Substitutions in a minibinder against a DUF6950 domain-containing protein

The starting design was an 83-residue minibinder that laid two helices against a DUF6950 domain-containing protein from a viral metagenome.

Target sequence: MRCPGWEYSLVAYANAQLGRPFLWGETDCFSLAREALGVILAPNPLANVPGYTSREEADEVAGAVLDVADALERLGAYSRPISFAQQGDVVTIPGDDGSGLPRFGFVPDGRGRLMTSDPIGGVEILPLNNAPAGSLAWRWA

Starting design: MRARELLSPREQRFVNNFLKAARVVLRRAARELGRPLSPEEARRFYREAAAIFLHIAGGGSELAERALEELLEEFVEAFLREQ

Predicted structure:
């Protein structure tokens, strides 16, 4: 169930994250999306995915999830093409090396943008219009 | 044992990767408690992790579920020894 005032709270969350450096388990792309969902939904559908504190731990946890799209569906999400992304959606961007592990992001507001992070640039905002083919928006009812 | 001998390549990959993830889960639980896990705690955290990963990544496989339960005591014994 969506939290009262989640739209405002999500914008505030995203603004607080801008400019932060990349940290495994805190501001990496999955951790940002999970925390954003915690602002949007109670209970948070990603809360029980195990946490980690290093790249090595993250790789071991992620390695058990062979199909991220299927995992998200089993956690109650449904997908839409990225062109239909709305505030509060989690975004997956396909990996470009065929690993099956996408990048995560989320849509913080209605301005055609997504928030994500990357080890070099840290927490960043990117245009949704630049998302590569195969990117999806994920929504919980 | 029987279930773990019958796994498809995909199921085997899931099981192998789950065991790596489970080690992360148990190590973090011990760190949060500030002490080594008891055998009962290790079994509980293993089973909790198994329930989550079987749901999101196990593909509905009853064989994988049985294999994880068959591997529980062997995993826990090894974890406690190295703890």
């Amino acid at each position: 169930m969506r939290c009262p005032g989640w739209e405002y709270s999500l914008v505030a969350y995203a603004n607080a994250q801008l400019g932060r450096p990349f940290l495994w388990g805190e501001t990496d792309c999955f951790s940002l999306a999970r925390e954003a969902l915690g602002v949007i939904l109670a209970p948070n559908p990603l809360a029980n995915v195990p946490g980690y504190t290093s790249r090595e731990e993250a790789d071991e946890v992620a390695g058990a999830v062979l199909d991220v799209a299927d995992a998200l569906e089993r956690l109650g999400a449904y997908s839409r093409p990225i062109s239909f992304a709305q505030q509060g959606d989690v975004v997956t961007i396909p990996g470009d090396d065929g690993s099956g592990l996408p990048r995560f992001g989320f849509v913080p507001d209605g301005r055609g943008r997504l928030m994500t992070s990357d080890p070099i640039g840290g927490v960043e905002i990117l245009p949704l219009n630049n998302a590569p083919a195969g990117s999806l928006a994920w929504r919980w009812a | 044992m029987r279930a773990r001998e019958l796994l498809s390549p995909r199921e085997q990959r899931f099981v192998n990767n789950f065991l790596k993830a489970a080690r992360v889960v148990l190590r973090r639980a011990a760190r949060e408690l500030g002490r080594p896990l008891s055998p009962e705690e290790a079994r509980r955290f293993y089973r909790e992790a198994a329930a989550i990963f079987l749901h999101i990544a196990g593909g509905g496989s009853e064989l994988a579920e049985r294999a994880l339960e068959e591997l529980l005591e062997e995993f826990v014994e090894a974890f406690l020894r190295e703890q």

Binder helix 1 ran along the target helix spanning E57 to V65 and reached the loop residues on either side, P50, G51 and L66. Binder helix 2 set F53 against target P50, A64 and V65, while its end met target A71, R74 and L75. All structures and changes in binding described here were computed, and none was measured. Each variant was made from the best design up to that point, called the parent, and substitutions always refer to the binder.

1. N17R+R27Y+R28Y changed three positions in helix 1. N17 had hydrogen-bonded to the backbone of target G63 and touched A64, R28 had rested on target G51, and R27 had no stable contact. Predicted affinity was much lower. R17 kept the hydrogen bond and reached target L66, Y28 spread over target G51, Y52 and T53, and Y27 stayed free, while binder R10 left L66. These contacts do not explain so large a loss.

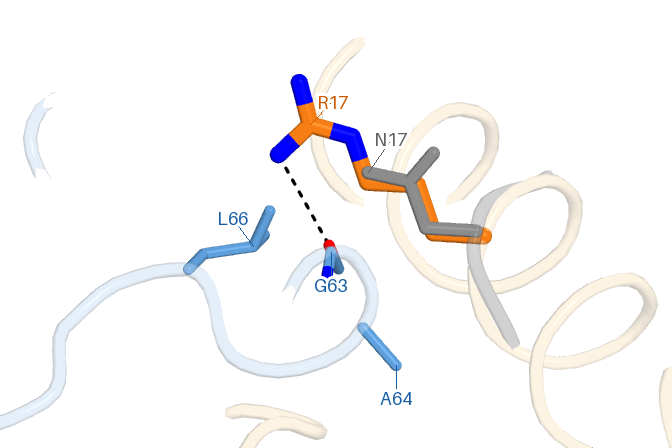
N17R beside target G63, A64 and L66, with the old side chain in gray, the new one in orange and target residues in blue. Each close-up shows one of several predicted models, with close polar atoms joined by dashes; the text counts only contacts that most of the models share.

2. A21E+R28L+F53K replaced an alanine that grazed target E60, V61 and A64, the arginine on target G51, and the ring on target P50, A64 and V65. The predicted effect was strongly negative, and the model could not place the binder reliably. Putting lysine on a nonpolar patch and glutamate near target E60 could both be costly, though the substitutions were not separated.

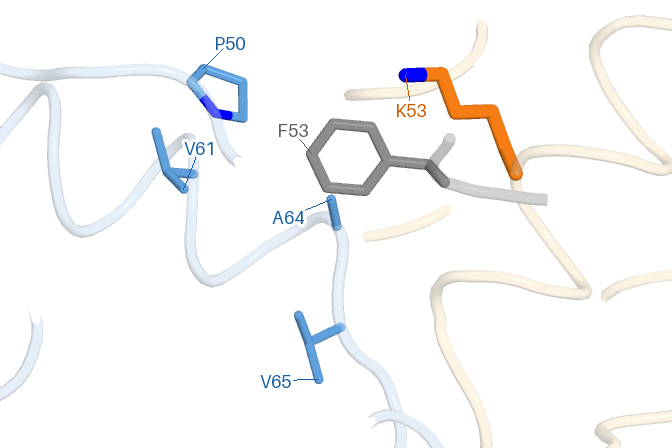
F53K with target P50, V61, A64 and V65.

3. V24M lengthened a helix 1 side chain that sat against target E57, E60 and V61. Predicted binding was reduced. Methionine kept only E57, and binder K20 lost its contact with target E60. The short, branched valine probably fitted this stretch of helix better than a long, flexible chain.

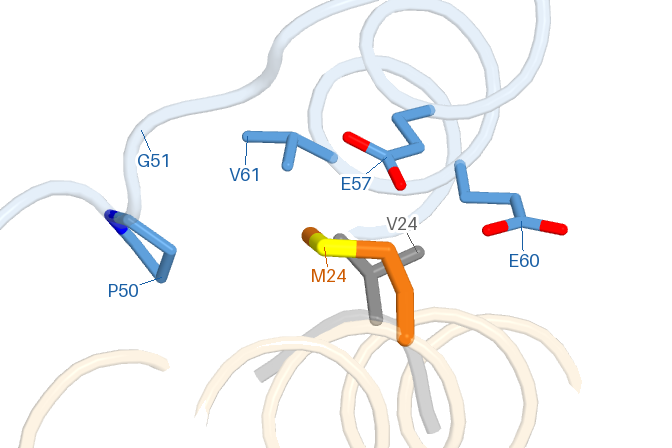
V24M with target P50, G51, E57, E60 and V61.

4. R28W put an indole in place of the arginine lying on target G51. By the model, this variant was far less likely to bind. Tryptophan still touched only G51, and binder R10 came away from target L66. The contacts say little about the cause, although losing a positive charge near the target's acidic helix may have mattered.

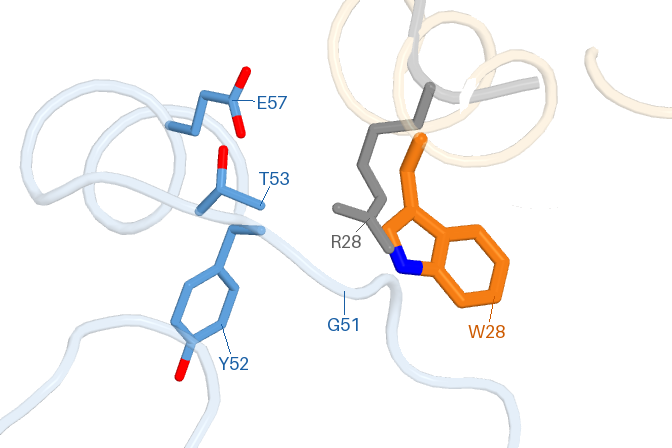
R28W with target G51, Y52, T53 and E57.

5. F53L exchanged the helix 2 ring on target P50, A64 and V65 for a smaller aliphatic group. Predicted binding was essentially unchanged, and the parent was kept. Leucine held P50 and A64, binder A57 took up the contact with target V65, and binder R10 left target L66. The patch apparently did not require an aromatic ring.

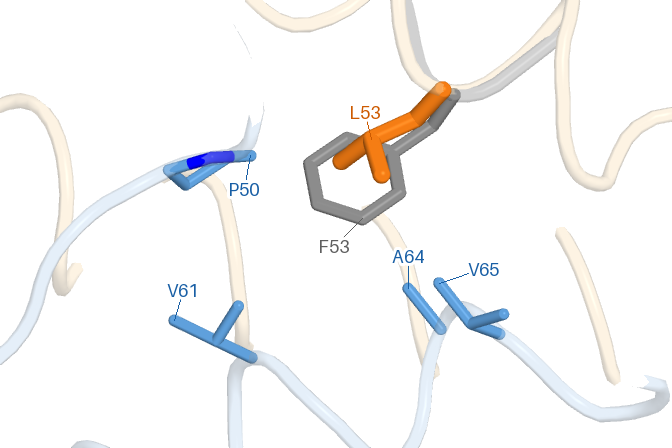
F53L with target P50, V61, A64 and V65.

6. F53W placed a larger ring at the same site, over target P50, A64 and V65. This was expected to reduce affinity sharply, and no dependable bound arrangement emerged. Since leucine had been tolerated, the likely explanation was too little room for an indole.

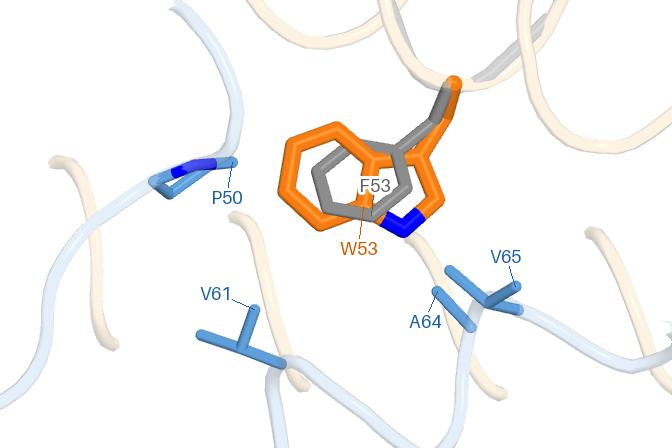
F53W laid onto the parent's pose, with target P50, V61, A64 and V65.

7. R13W+F14M+A21L altered helix 1, where R13 leaned on target L66, F14 brushed target A64 and L66, and A21 lay just within reach of target E60, V61 and A64. Predicted affinity was far lower, and the binder's position became uncertain. Leucine may have crowded the target helix, but either of the other substitutions could also have been responsible.

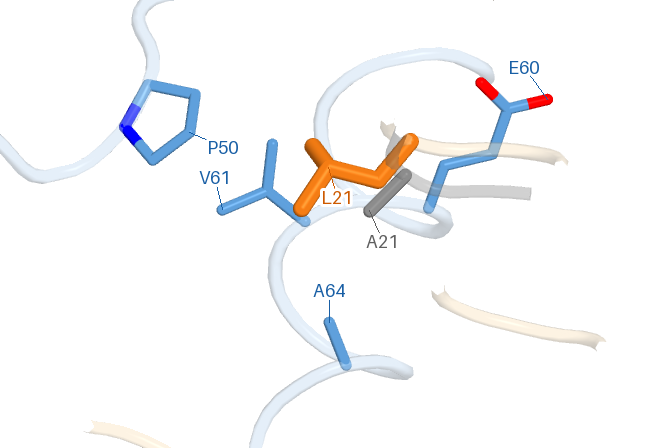
A21L with target P50, E60, V61 and A64.

8. I52L moved the branch point of a helix 2 side chain that touched target N48. The predicted effect was negative. Leucine only skimmed target N48, V49 and P50, suggesting that the shape of isoleucine met this loop better.

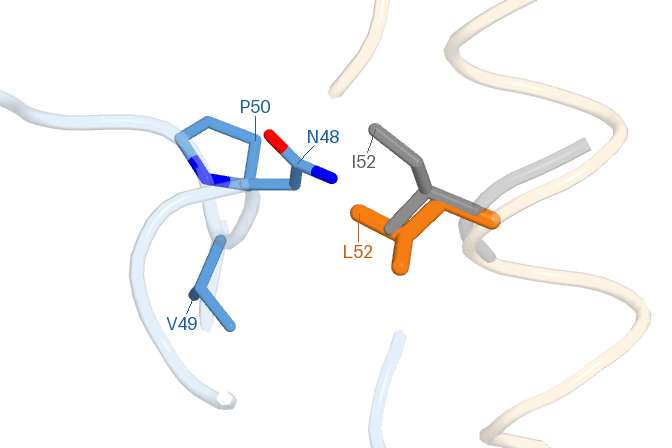
I52L with target N48, V49 and P50.

9. A57F added a ring near the end of helix 2, where alanine lightly touched target A64, V65 and L66. Predicted binding was greatly reduced. The model found no convincing complex, perhaps because the gap at this position was too narrow for phenylalanine.

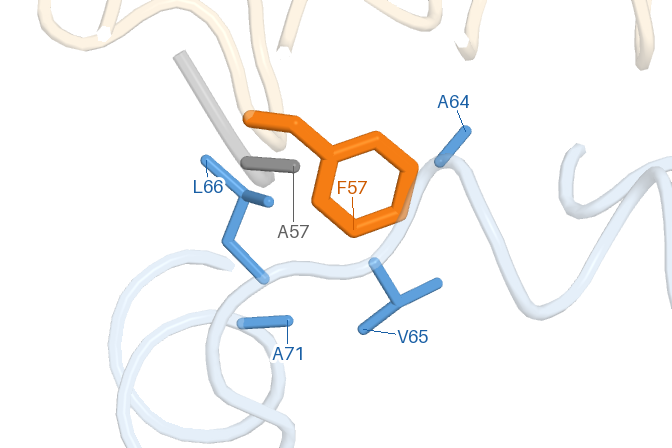
A57F with target A64, V65, L66 and A71.

10. N17S shortened the residue that lay on target G63 and A64 and hydrogen-bonded to the G63 backbone. Predicted affinity stayed about level, so the substitution was not carried forward. Serine retained the hydrogen bond and the A64 contact, which seemed enough to stand in for asparagine.

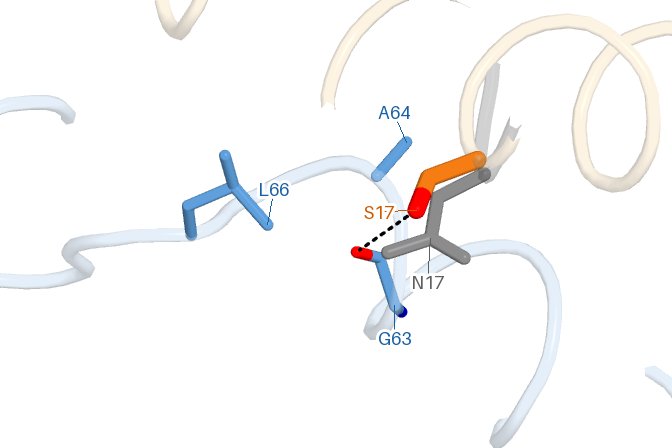
N17S with target G63, A64 and L66.

11. E5D+H55F+I56L combined a change at a loop position lacking stable target contact with two in helix 2. H55 had lain against target R74 and hydrogen-bonded to its backbone, and I56 had touched target A71 and L75. Predicted binding was improved, and this variant became the parent. F55 covered target R74 and L75, while L56 kept the isoleucine's partners and made a backbone hydrogen bond to R74. Binder F14 and A57 also settled on target L66, and binder F53 reached target V61. D5 remained out of contact, so better nonpolar packing from helix 2 was the likely cause, though no substitution was tested alone.

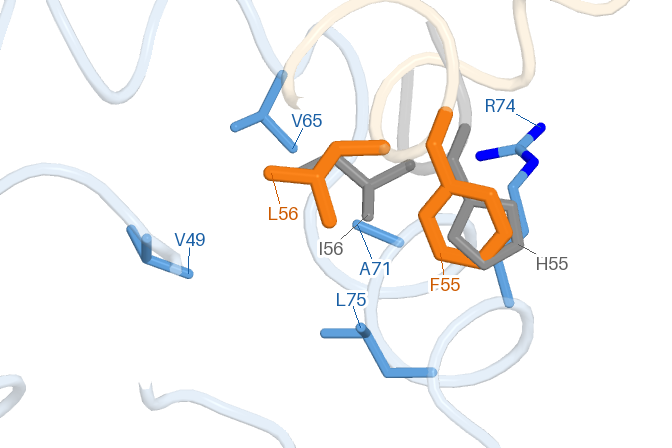
I56L and H55F with target V49, V65, A71, R74 and L75.

12. G59I added a side chain in the loop after helix 2, where glycine had made no lasting contact. It was expected to enhance affinity and was carried into the new parent. Isoleucine itself only grazed target L66, but binder R13 gained contact with that residue, binder L56 reached target V65, and binder F55 formed a backbone hydrogen bond to target R74. The benefit may have been indirect, with a less flexible loop seating the helix end better.

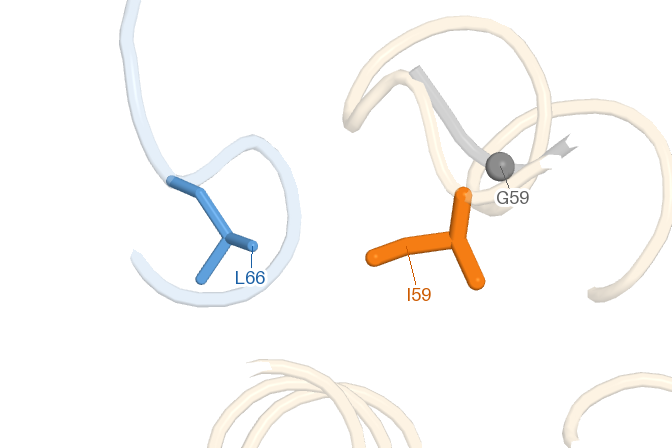
G59I with target L66.

13. V24Y introduced a large aromatic group where valine fitted against target E57, E60 and V61. The model made this variant much less likely to bind. Tyrosine reached target E56 but gave up V61. Binder R28 left target G51, while binder A21 and L56 picked up target E60 and V49, respectively. As with methionine, the longer side chain seemed unable to use the spot beside V61.

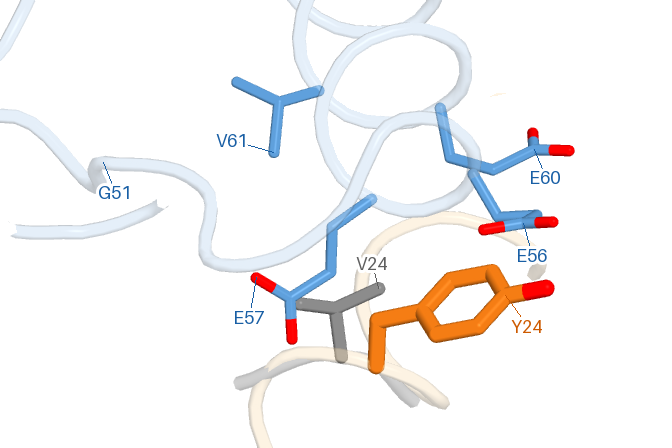
V24Y with target G51, E56, E57, E60 and V61.

14. A57F was made on the updated parent, in which the alanine rested on target V65 and L66. The predicted effect was large and negative. Phenylalanine held only L66, binder R13 and F14 both lost that residue, and binder F53 lost target V61. A contact from binder I52 to target N48 and a backbone hydrogen bond from binder G58 to target R74 did not compensate. The ring probably wedged its neighbours away from the target.

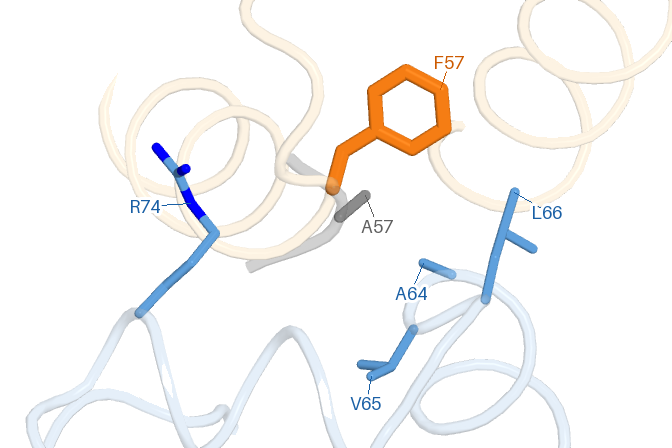
A57F with target A64, V65, L66 and R74.

15. F14L+L56F+G58A spanned both helices and the following loop. F14 had touched target A64 and L66, L56 had lain on target V65 and L75 with a backbone hydrogen bond to R74, and G58 had brushed target R74. Predicted affinity was much lower, and the complex could not be modelled with confidence. A ring at binder position 56 may have been too bulky, or the turn may have needed glycine, but the cause remained unresolved.

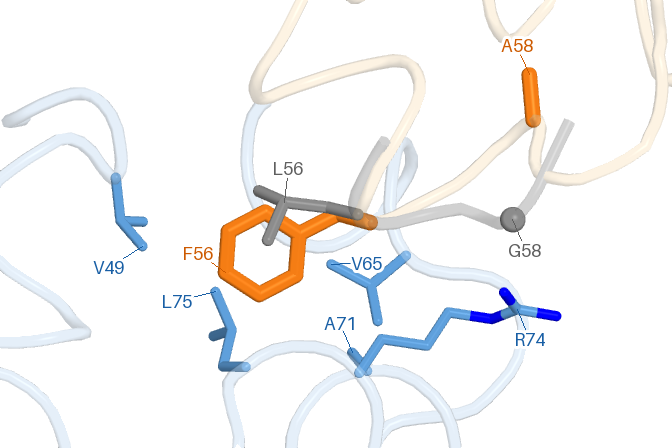
L56F and G58A with target V49, V65, A71, R74 and L75.

16. R13E+F14Y+F53Y reversed one charge and added two hydroxyls. R13 and F14 had both met target L66, with F14 also on A64, and F53 had covered target P50, V61, A64 and V65. Predicted binding was severely reduced. E13 and Y14 kept only glancing contacts, and binder F55 lost its backbone hydrogen bond to target R74, although Y53 made one to the backbone of target V61. Together, the more polar side chains probably suited this nonpolar surface poorly.

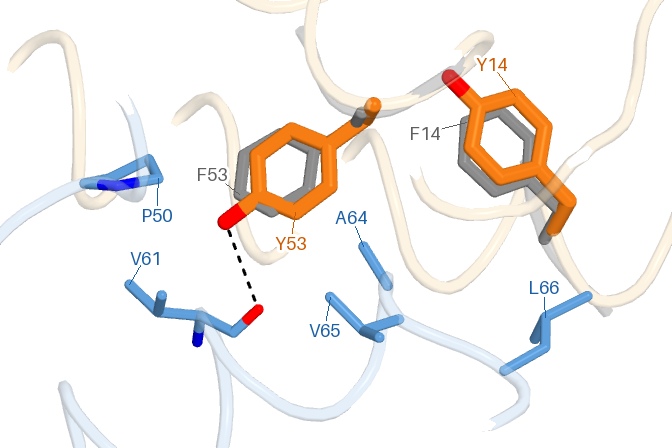
F53Y and F14Y with target P50, V61, A64, V65 and L66.

17. R13M+R28P+A57N replaced the arginines on target L66 and G51 and the alanine on target V65 and L66. The combination was expected to reduce affinity greatly. M13 still touched L66, and N57 hydrogen-bonded to the backbone of target A64 and L66. However, P28 made no stable contact, binder R31 lost its salt bridge to target E57, and binder F14 and N17 left target L66 and A64, respectively. Proline lacks the amide hydrogen a helix relies on and may have distorted helix 1.

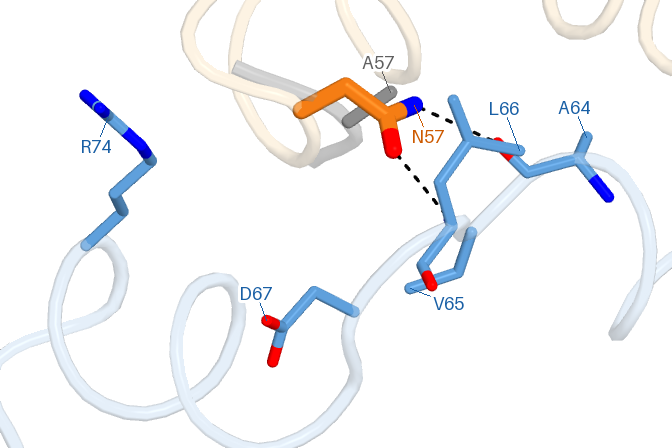
A57N with target A64, V65, L66, D67 and R74.

18. A57N alone changed the alanine that lay on target V65 and L66. The predicted effect was roughly neutral, and the parent stayed. Asparagine again bonded to the backbone of target A64 and L66, but binder R13 and F14 lost L66 and binder N17 lost A64, so the new bonds may simply have offset lost packing. This pointed to R13M, R28P or the combination as the source of the previous variant's drop.

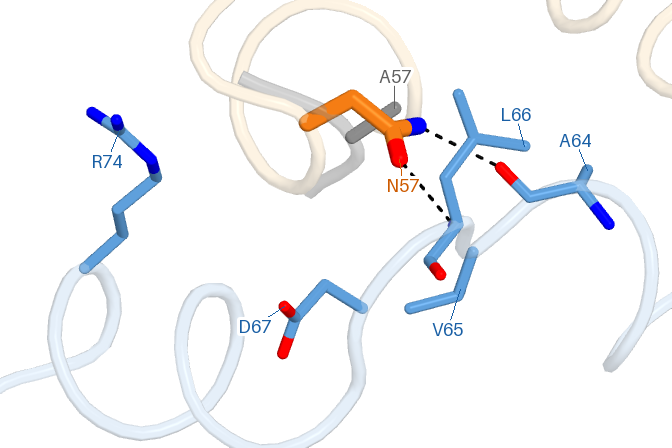
A57N as a single substitution, with target A64, V65, L66, D67 and R74.

19. V24H+A57D+G58Y changed the valine on target E57, E60 and V61, the alanine on target V65 and L66, and the glycine near target R74. Predicted affinity was far lower. H24 hydrogen-bonded to the backbone of target G51 and reached Y52, D57 bonded to the backbone of target L66, Y58 lay on target R74, and binder I52 met target N48. Yet neither H24 nor binder F53 held target V61, and binder F14 and K20 lost target L66 and E60, respectively. The new polar contacts apparently could not replace the nonpolar packing.

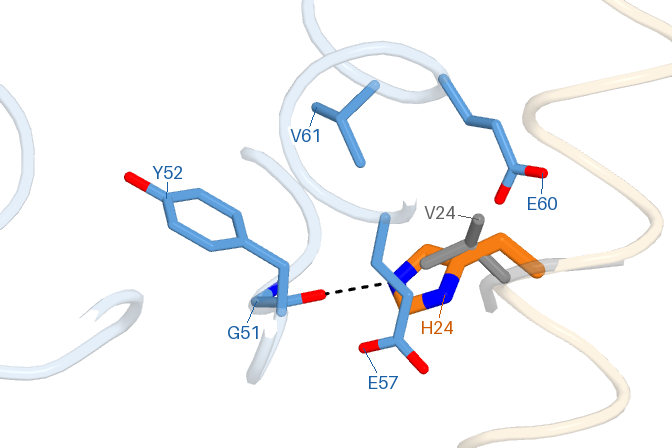
V24H with target G51, Y52, E57, E60 and V61.

The best design was variant 12, carrying E5D+H55F+I56L+G59I. Its predicted affinity was much higher than that of the starting design, and its interface was modelled with confidence.

Final design: MRARDLLSPREQRFVNNFLKAARVVLRRAARELGRPLSPEEARRFYREAAAIFLFLAGIGSELAERALEELLEEFVEAFLREQ

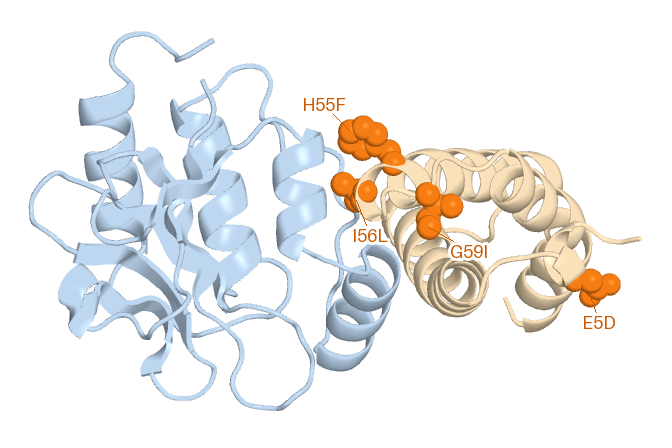
The final complex, with the target in pale blue, the binder in pale orange and the side chains of E5D+H55F+I56L+G59I as orange spheres.

The predictions favored closely fitted nonpolar side chains over target P50, V61, A64, V65, L66 and L75. On binder helix 2, this meant phenylalanine at 53 (leucine did about as well in the starting design), F55 and L56 together beside target R74 and L75, and a small residue at 57, alanine or asparagine. Isoleucine was preferred to leucine at 52 in the starting design, and to glycine at loop position 59. On binder helix 1, the predictions favored compact V24 against target V61, a small hydrogen-bonding residue at 17 for the backbone of target G63, and arginine at 28. In the final model, binder R10, R13 and F14 gathered around target L66, and binder R27 and R31 formed salt bridges with target E57.

The clearest things to avoid, by the model, were large rings at binder positions 24 and 57, methionine at 24, and tryptophan at 28 or 53. New charges facing the nonpolar patch and proline in helix 1 also fared badly, though they were seen only in combinations. Added hydrogen bonds brought no predicted gain where they came at the cost of packing on target V61 or L66.